# Editing an antibody against a LysR substrate-binding domain

The target is a LysR substrate-binding domain-containing protein from Betaproteobacteria, and the binder is an antibody Fv. Every structure and outcome here comes from computation, not from measurement.

Target sequence: MRGCDVEPLGAMRYRCVASPQFRARWFVKGMTRAVVRQAPAVVFARKDRLQSDFLLKHFGVPEDGFPRHYVPASDPYMQAIVLGLGWGMLPELQMRDMRERGMVVDLAPTRPVDVALYWHAWKVQSPRMERLSRTLVTQARQLLKGGRA

Starting design: VH: QVHLVQSGSELKKPGASVKVSCKASGYISSIGSIKWVRQAPGQGLEWMGWINTITGVPAYAQGFTGRFVFSLDTSVDTAFLEISSLKTEDTGIYYCATIVIYRVSPTSPRKEFKDVWGRGTLVTVSS VL: QSVLTQPPSASGTPGQSVNISCSGSSSILGINDVYWYQQLPGTAPKLLIYRNNERLSGVPDRFSGSKSDTSASLAISGLRSEDEADYYCATLESFDLPWLFGGGTKLTVL

Predicted starting complex, target first:
Amino acid sequence: MRGCDVEPLGAMRYRCVASPQFRARWFVKGMTRAVVRQAPAVVFARKDRLQSDFLLKHFGVPEDGFPRHYVPASDPYMQAIVLGLGWGMLPELQMRDMRERGMVVDLAPTRPVDVALYWHAWKVQSPRMERLSRTLVTQARQLLKGGRA
Amino acid sequence: QVHLVQSGSELKKPGASVKVSCKASGYISSIGSIKWVRQAPGQGLEWMGWINTITGVPAYAQGFTGRFVFSLDTSVDTAFLEISSLKTEDTGIYYCATIVIYRVSPTSPRKEFKDVWGRGTLVTVSS
Amino acid sequence: QSVLTQPPSASGTPGQSVNISCSGSSSILGINDVYWYQQLPGTAPKLLIYRNNERLSGVPDRFSGSKSDTSASLAISGLRSEDEADYYCATLESFDLPWLFGGGTKLTVL
């Protein structure tokens, strides 16, 4: 009766990144279990599992086994990584530009993290909201992995 | 239109220092980064590293972590390369460069690259 | 010493096609984008190809790039005398920030 329609958009590919200074300080010999347990991560929200799932999968580090800063806003999150407060996860589309500009380095080039994205829309919308929804879905599918027809 | 204007040629003796300037035509802090490239006479291109123009933090390539210092002065929109204890093998042309990435229009997902280089500064170290 | 290996020279006549190769390990070329630079005599380098196969605005379509896990190639069709230059491949190394240049290829147009 009441609820949302769910439309798949594709996958957002994330990369494990840090500023060059942070990498030089913490990851001179790459990411290792010992180092990732001490090098602070920048995490978007307490429910965000990007870093914790990555560290568990590749290093066996438990969810509470690494230090972190919570930065729950997109621009401050990115700036925290660039300023060297910690390593983090950035969308690959954003990382390519920033890497070319010398702002970040890719810490784990062979280990991307793909996150499926969905559009949630109320079943009853105004014509203006419906047009906005169609535009957003179309543009997102152009950019995401597996989103294009 | 971003332009990078480099200082003129330098003639130095071994043991001296040199400071090469790279002035941006606009606000250097909006550029993002400045890369430094060396080219010895008759040789290929060699990345020396870069400086983040927002944070002022340099990063150096292997072999450039000693006598080479990148710095930034935002009050005059200029990046600097300083080489101390000059050696004859430091002779070459030193370029500053950046990449500008922009959208063709505000609504386009398509981006364009513009590659911007200074004309180079010849540094000659001769005894 | 470059970890990206290019032939030191290449040649062709006007109208011909030429390929300039760039070889490297899969730990570099398999995971990094390749960039191609042209350096005309007495001038600063100029980026032609970025991200393996994308041409910068104003670069003629007779220049094209390709990449595999261990090599990249710059193809130049319809050679012209103004193409006589040094050509460099470049990439970023994952653990160091600086750009890595190939040794360069001197192209002669006869």
């Amino acid at each position: 009766m009441r609820g949302c329609d769910v439309e798949p958009l594709g996958a957002m590919r994330y990369r494990c990144v840090a500023s060059p200074q942070f990498r030089a300080r913490w990851f001179v010999k790459g990411m290792t279990r010992a180092v990732v347990r001490q090098a602070p991560a920048v995490v978007f929200a307490r429910k965000d599992r990007l870093q914790s799932d990555f560290l568990l999968k590749h290093f066996g580090v438990p969810e509470d086994g690494f230090p972190r800063h919570y930065v729950p806003a997109s621009d401050p999150y990115m700036q925290a990584i660039v300023l060297g407060l910690g390593w983090g996860m950035l969308p690959e589309l954003q990382m390519r530009d920033m890497r070319e500009r010398g702002m970040v380095v890719d810490l784990a080039p062979t280990r991307p993290v793909d996150v499926a994205l969905y559009w949630h829309a109320w079943k009853v919308q105004s014509p203006r909201m419906e047009r906005l929804s169609r535009t957003l879905v179309t543009q997102a599918r152009q950019l995401l992995k597996g989103g294009r027809a | 239109q971003v332009h990078l204007v480099q200082s003129g040629s330098e003639l130095k003796k071994p043991g001296a220092s040199v400071k090469v300037s790279c002035k941006a035509s606009g606000y250097i802090s909006s550029i993002g980064s400045i890369k430094w490239v060396r080219q010895a006479p008759g040789q290929g291109l060699e990345w020396m590293g870069w400086i983040n123009t927002i944070t002022g933090v340099p990063a150096y390539a292997q072999g450039f972590t000693g006598r080479f210092v990148f710095s930034l002065d935002t009050s005059v929109d200029t990046a600097f390369l300083e080489i101390s204890s000059l050696k004859t093998e430091d002779t070459g042309i030193y370029y500053c460069a950046t990449i500008v990435i922009y959208r063709v229009s505000p609504t386009s997902p398509r981006k364009e690259f513009k590659d911007v280089w200074g004309r180079g500064t010849l540094v000659t170290v001769s005894s | 010493q470059s970890v990206l290996t290019q032939p030191p020279s290449a040649s062709g006549t006007p109208g011909q096609s030429v390929n300039i190769s760039c070889s490297g390990s899969s730990s570099i070329l398999g995971i990094n984008d390749v960039y191609w630079y042209q350096q005309l005599p007495g001038t600063a380098p100029k980026l032609l190809i970025y991200r393996n196969n994308e041409r910068l605005s104003g670069v003629p379509d007779r220049f094209s790039g390709s990449k595999s896990d261990t090599s990249a190639s710059l193809a130049i069709s319809g050679l012209r005398s103004e193409d006589e230059a040094d050509y460099y491949c470049a990439t970023l190394e994952s653990f160091d920030l600086p750009w890595l240049f190939g040794g360069g290829t001197k192209l002669t147009v006869l």

The prefixes H: and L: mark the antibody's heavy and light chains, each numbered sequentially. Residues without a prefix belong to the target.

The starting design sits over a charged helical stretch from Arg96 to Arg101. H:Lys111 and L:Arg51 form salt bridges with Asp97, while Glu100 pairs with L:Arg51 and hydrogen-bonds to L:Tyr35. L:Asp33 pairs with Arg96, and H:Ser33 hydrogen-bonds to the backbone of Arg101. To the sides, CDR-H2 covers Gly102 and Met103, and L:Phe95 reaches Arg23 and Gly30.

Each round edits the reference, the best design so far, and is compared with it.

## Round 1: CDR-H2

H:Asn52Phe comes out ahead in the prediction and becomes the reference. The asparagine only grazes Val82 and Met103, whereas the ring lies against Pro20 and Gly102, plausibly covering more nonpolar surface. Hydrogen bonds shift too: H:Ser30 gains one to Arg101 and L:Ser94 a backbone one to Asp106, while H:Lys35 and L:Asn32 lose theirs. The benefit may therefore reflect a wider adjustment.

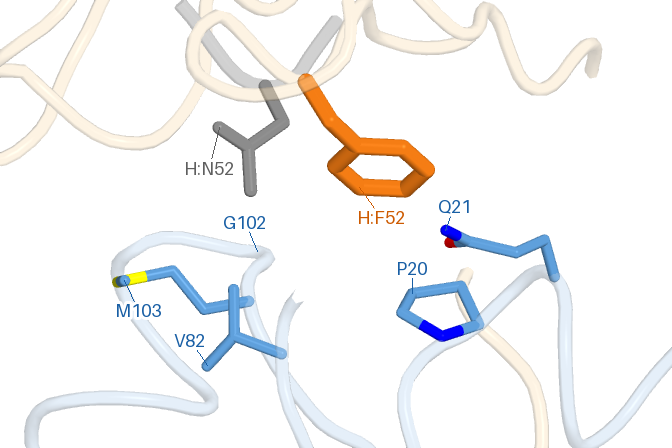
H:Asn52Phe near Pro20, Gly102 and Met103, with the old side chain gray, the new one orange and target residues blue. In every panel, a dashed line is a polar contact in that particular model; some don't hold up in repeat predictions, and the text doesn't count them.

## Round 2: CDR-H1 and CDR-H3

H:Gly32Ser + H:Ile99Glu ranks far lower, and the antibody cannot be placed reliably. In the reference, H:Gly32 skims Arg101 and Met103, and H:Ile99 rests against Glu100. A carboxylate facing that glutamate could repel it, although the two edits are not separated.

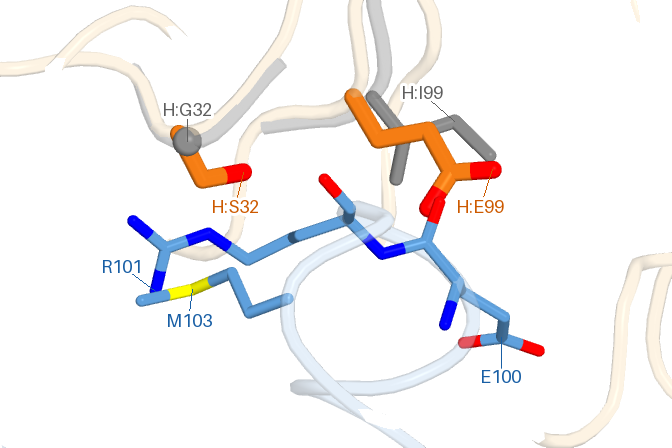
H:Gly32Ser + H:Ile99Glu overlaid on the reference pose near Glu100, Arg101 and Met103.

## Round 3: CDR-H1, CDR-H3 and CDR-L3

With H:Gly32Tyr + H:Phe113Tyr + L:Asp96Arg, the design is expected to be a stronger binder, and all three edits carry forward. H:Tyr32 leans on Arg101 and Met103, which glycine hardly reaches. H:Tyr113 keeps the ring contact with Glu100 and adds a hydrogen bond, as its hydroxyl allows. L:Arg96 bonds to the backbone of Val28, though it brings positive charge near Arg23. No single edit can claim the gain.

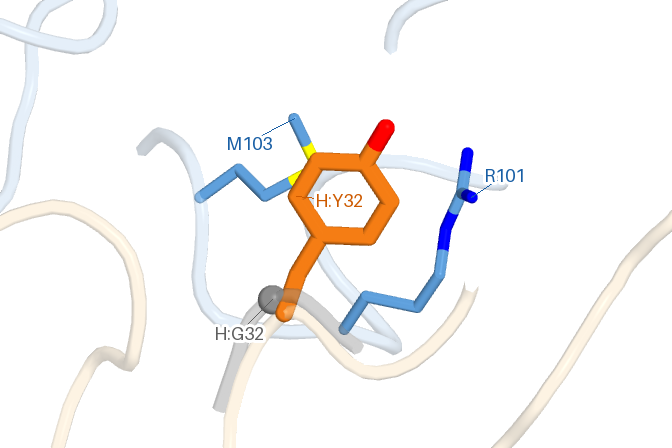
H:Gly32Tyr beside Arg101 and Met103.

## Round 4: CDR-L1 and CDR-L2

L:Asp33His + L:Arg51Phe falls far behind in the prediction, with no dependable binding arrangement. The edits remove the salt bridges from L:Asp33 to Arg96 and from L:Arg51 to Asp97 and Glu100. Both original residues also sit near a like charge, but losing their attractions probably outweighs any relief.

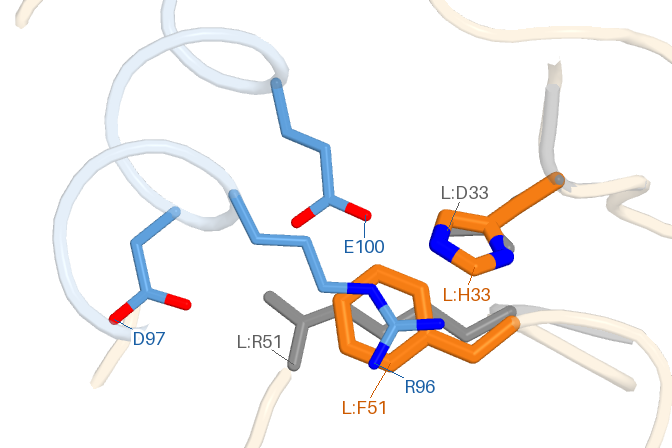
L:Asp33His + L:Arg51Phe overlaid on the reference pose near Arg96, Asp97 and Glu100.

## Round 5: CDR-H1 and CDR-L3

H:Tyr32Asp + L:Leu92Met + L:Leu97Ser is expected to be a much weaker binder, and its position on the target is uncertain. In the reference, H:Tyr32 covers Arg101 and Met103, L:Leu92 meets Arg99 and Glu100, and L:Leu97 touches Arg99, Gly102 and Val105. Aspartate may suit the methionine poorly, and the more flexible L:Met92 may fit less snugly, but the cause remains open.

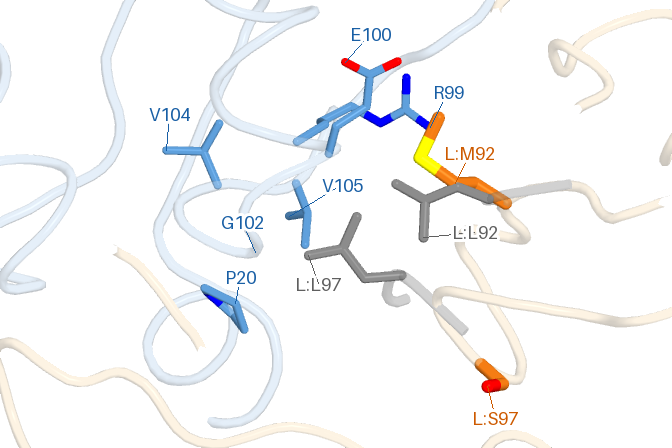
L:Leu92Met and L:Leu97Ser overlaid on the reference pose near Arg99, Glu100, Gly102 and Val105.

## Round 6: CDR-L3

L:Pro98Arg ranks higher and is kept. Neither residue makes a lasting target contact. Elsewhere, L:Arg51 settles against Glu100, L:Ser94 moves from Pro109 to Arg99, and L:Arg96 leaves the like charge of Arg23, while L:Leu92 loses a backbone hydrogen bond to Arg99. Removing a rigid proline may let the loop reseat itself.

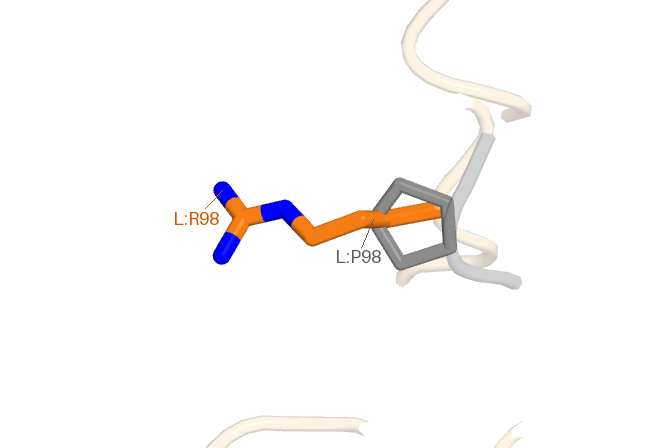
L:Pro98Arg, with no target residue close enough to draw.

## Round 7: CDR-H3 and CDR-L3

The pair H:Ile99Gln + L:Ser94Trp comes out far behind in the prediction. Glutamine only brushes Glu100 and Arg101, giving up the isoleucine's closer fit. Tryptophan lies against Asp106 and Pro109 but loses the serine's Arg99 contact and backbone hydrogen bond to Asp106. H:Tyr113 also stops hydrogen-bonding to Glu100. The added bulk, and a regained bond from H:Ser30 to Arg101, apparently cannot repay these losses.

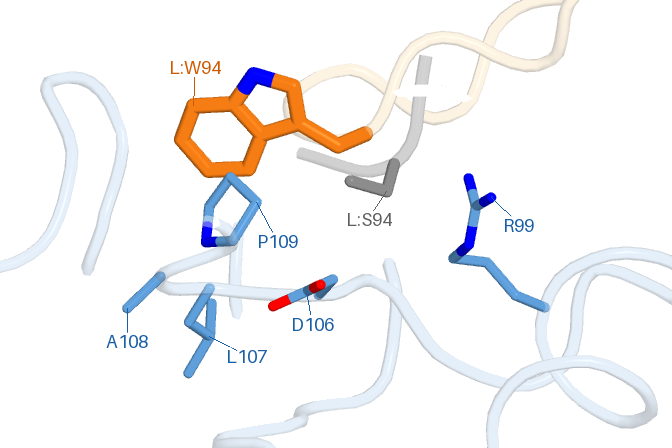
L:Ser94Trp near Arg99, Asp106 and Pro109.

## Round 8: CDR-H1 and CDR-L3

H:Ser33Ile + L:Arg96Thr ranks much lower and yields no trustworthy complex. H:Ser33 hydrogen-bonds to the backbone of Arg101, whereas L:Arg96 now only grazes Arg23. Replacing a small hydroxyl-bearing side chain with a branched hydrocarbon is the likelier problem, though it is not tested alone.

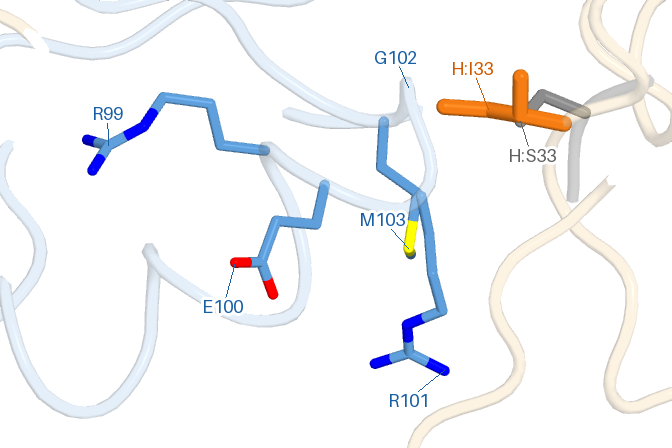
H:Ser33Ile overlaid on the reference pose near Glu100, Arg101 and Gly102.

## Round 9: CDR-H3

H:Val104Ile ranks about level, so the reference stays. Neither side chain steadily engages the target, and a new contact between H:Ile101 and Arg101 brings no clear benefit.

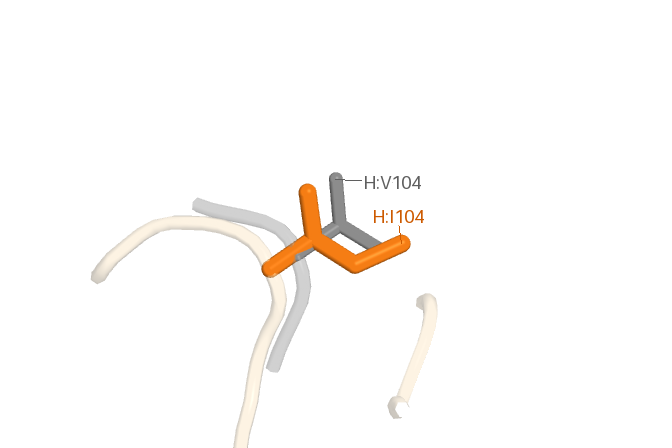
H:Val104Ile, with no target residue within drawing range.

## Round 10: CDR-L2

L:Glu54Lys leaves the prediction essentially unchanged and is not kept. Even a charge reversal seems to matter little here, where neither residue has a regular partner on the target.

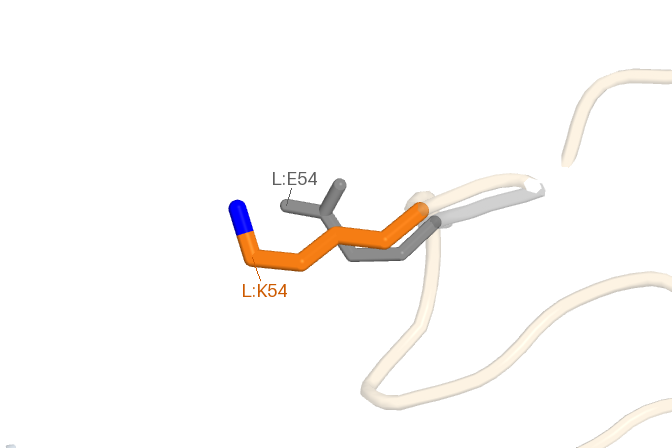
L:Glu54Lys, with no target residue near enough to show.

## Round 11: CDR-H1 and CDR-L3

H:Tyr32Val + L:Leu97Gly comes out ahead in the prediction and becomes the reference. Valine keeps the contacts with Arg101 and Met103, so these do not need a ring. Glycine surrenders the leucine's contacts with Arg99, Gly102 and Val104 and only skims Val105. Meanwhile, H:Trp50 gains Glu100 and Arg101, H:Ile99 gains Arg101, and L:Asp33 no longer crowds Glu100. Together, the smaller side chains may let the helix sit closer to the heavy chain.

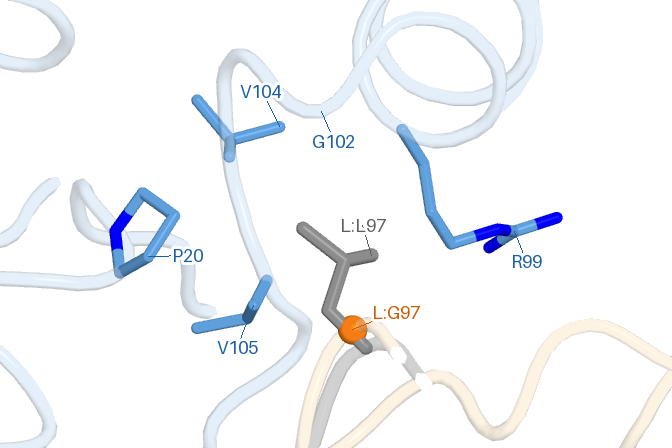
L:Leu97Gly near Arg99, Gly102, Val104 and Val105.

## Round 12: CDR-L3

L:Phe95Ile is expected to be a weaker binder and is dropped. The backbone hydrogen bond to Arg23 survives, but the ring's contacts with Arg23, Gly30 and Leu107 give way to one with Pro109. L:Arg96 also approaches Arg23 again. A broad, flat side chain appears to span this patch better than a branched one.

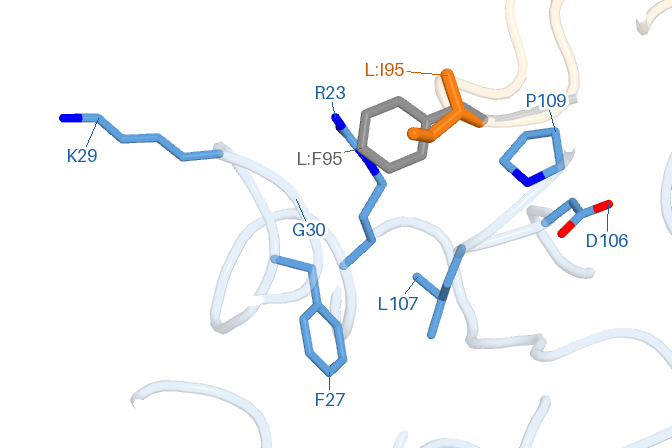
L:Phe95Ile among Arg23, Gly30, Leu107 and Pro109.

## Round 13: CDR-H3 and CDR-L3

With H:Ile101Val + L:Leu92Gly, the design ranks far lower and has no reliable placement. In the reference, H:Ile101 rests against Asp97, and L:Leu92 against Arg99 and Glu100. Shortening both probably leaves gaps along the central helix, though their shares of the loss are unknown.

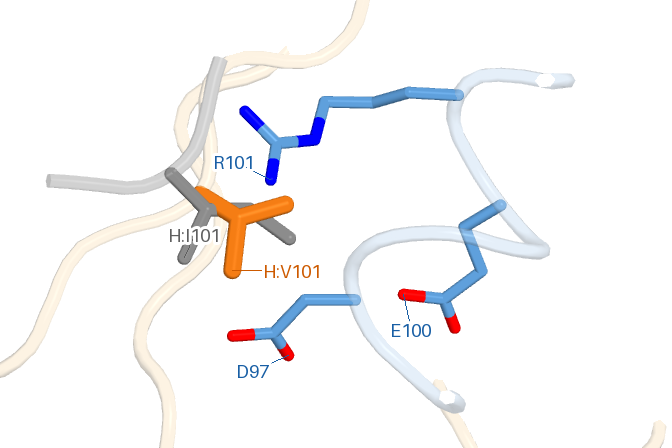
H:Ile101Val overlaid on the reference pose near Asp97, Glu100 and Arg101.

## Round 14: CDR-L2

L:Asn53Asp comes out roughly even in the prediction, and the reference stands. Neither residue holds a target contact. H:Val57 leaves Gln21 and L:Arg96 nears Arg23, at no evident cost.

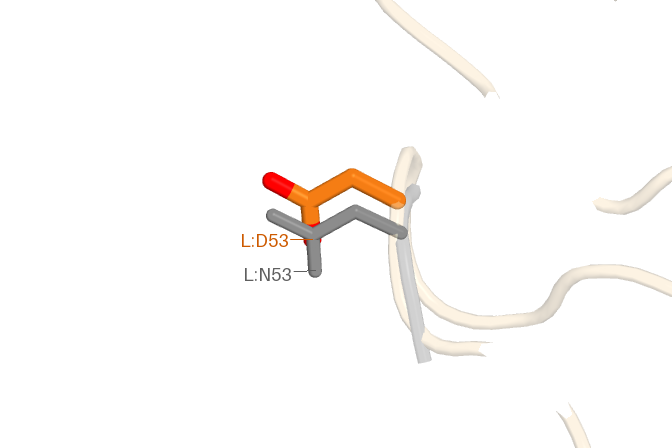
L:Asn53Asp, with no target residue close enough to appear.

## Round 15: CDR-L2

L:Leu56Pro ranks much the same and is set aside. Both residues lack steady target contacts, and the return of L:Asp33 toward Glu100 seems to matter little.

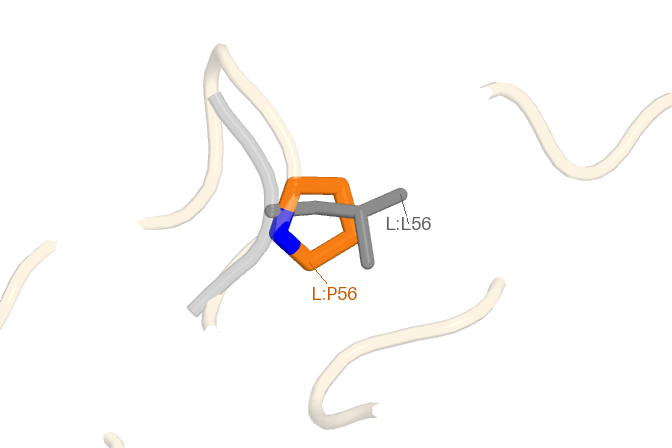
L:Leu56Pro, with no target residue in drawing range.

## Round 16: CDR-H2

H:Phe52Asn, which reverses round 1, is expected to bind about as well, so phenylalanine stays. The ring, now against Val82 and Met103, gives way to an asparagine with no stable contact. New contacts from H:Ser30 and H:Ile101 to Arg101 may compensate. The ring's earlier advantage apparently depends on its surroundings.

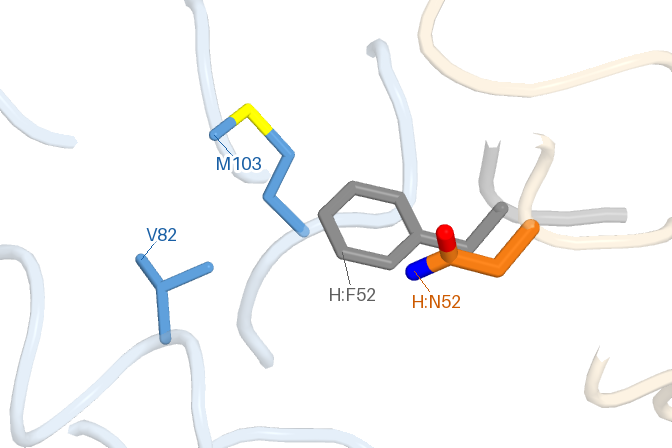
H:Phe52Asn beside Val82 and Met103.

## Round 17: CDR-H3

H:Tyr102Val makes little difference to the ranking and is not adopted. Neither residue consistently reaches the target, so shrinking the side chain presumably costs no interface.

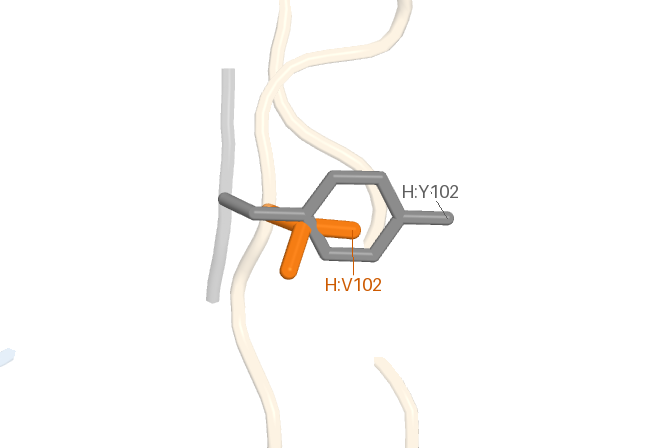
H:Tyr102Val, with no target residue near enough to draw.

## The final design

The best design is the reference from round 11, carrying H:Gly32Val + H:Asn52Phe + H:Phe113Tyr + L:Asp96Arg + L:Leu97Gly + L:Pro98Arg. It ranks far higher than the start, and its interface is predicted with confidence.

Final sequence: VH: QVHLVQSGSELKKPGASVKVSCKASGYISSIVSIKWVRQAPGQGLEWMGWIFTITGVPAYAQGFTGRFVFSLDTSVDTAFLEISSLKTEDTGIYYCATIVIYRVSPTSPRKEYKDVWGRGTLVTVSS VL: QSVLTQPPSASGTPGQSVNISCSGSSSILGINDVYWYQQLPGTAPKLLIYRNNERLSGVPDRFSGSKSDTSASLAISGLRSEDEADYYCATLESFRGRWLFGGGTKLTVL

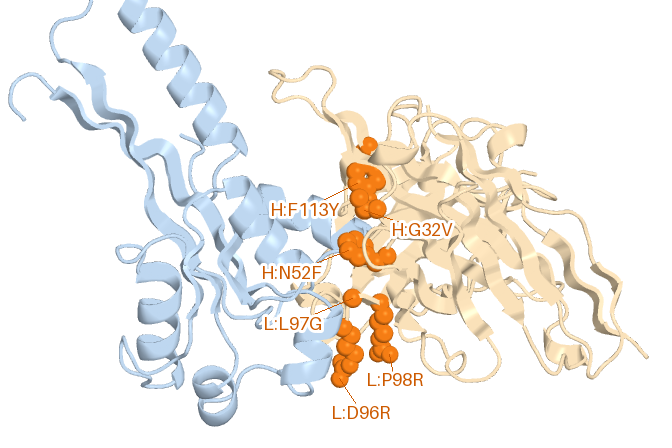
The whole final complex, with the target pale blue, the binder pale orange and side chains that differ from the start as orange spheres.

## What this target wants

The predictions favor a binder that meets the helix from Arg96 to Arg101 with both complementary charge and close nonpolar contact. Asp97 and Glu100 take positive partners, H:Lys111 and L:Arg51, and Glu100 also accepts hydrogen bonds from H:Tyr113 and L:Tyr35. Acidic L:Asp33 serves the target's arginines, ending up paired with Arg99. Hydrophobic H:Trp50, H:Ile99, H:Ile101 and L:Leu92 line the helix, while small, polar H:Ser33 reaches its backbone.

At the edges, the favored design has a nonpolar residue at H:32 against Met103, an aromatic at L:95 across Arg23, Gly30 and Leu107, and a serine at L:94 whose backbone bonds to Asp106. It needs no large side chain at L:97, and arginine is preferred to proline at L:98. The ring at H:52 ends up optional.

The predictions argue against stripping the salt bridges, making H:99 polar, enlarging H:33 or L:94, and trimming H:101 and L:92, although each warning rests on combined edits. The substitutions tried at H:102, H:104, L:53, L:54 and L:56, which lack steady target contacts, change predicted binding very little.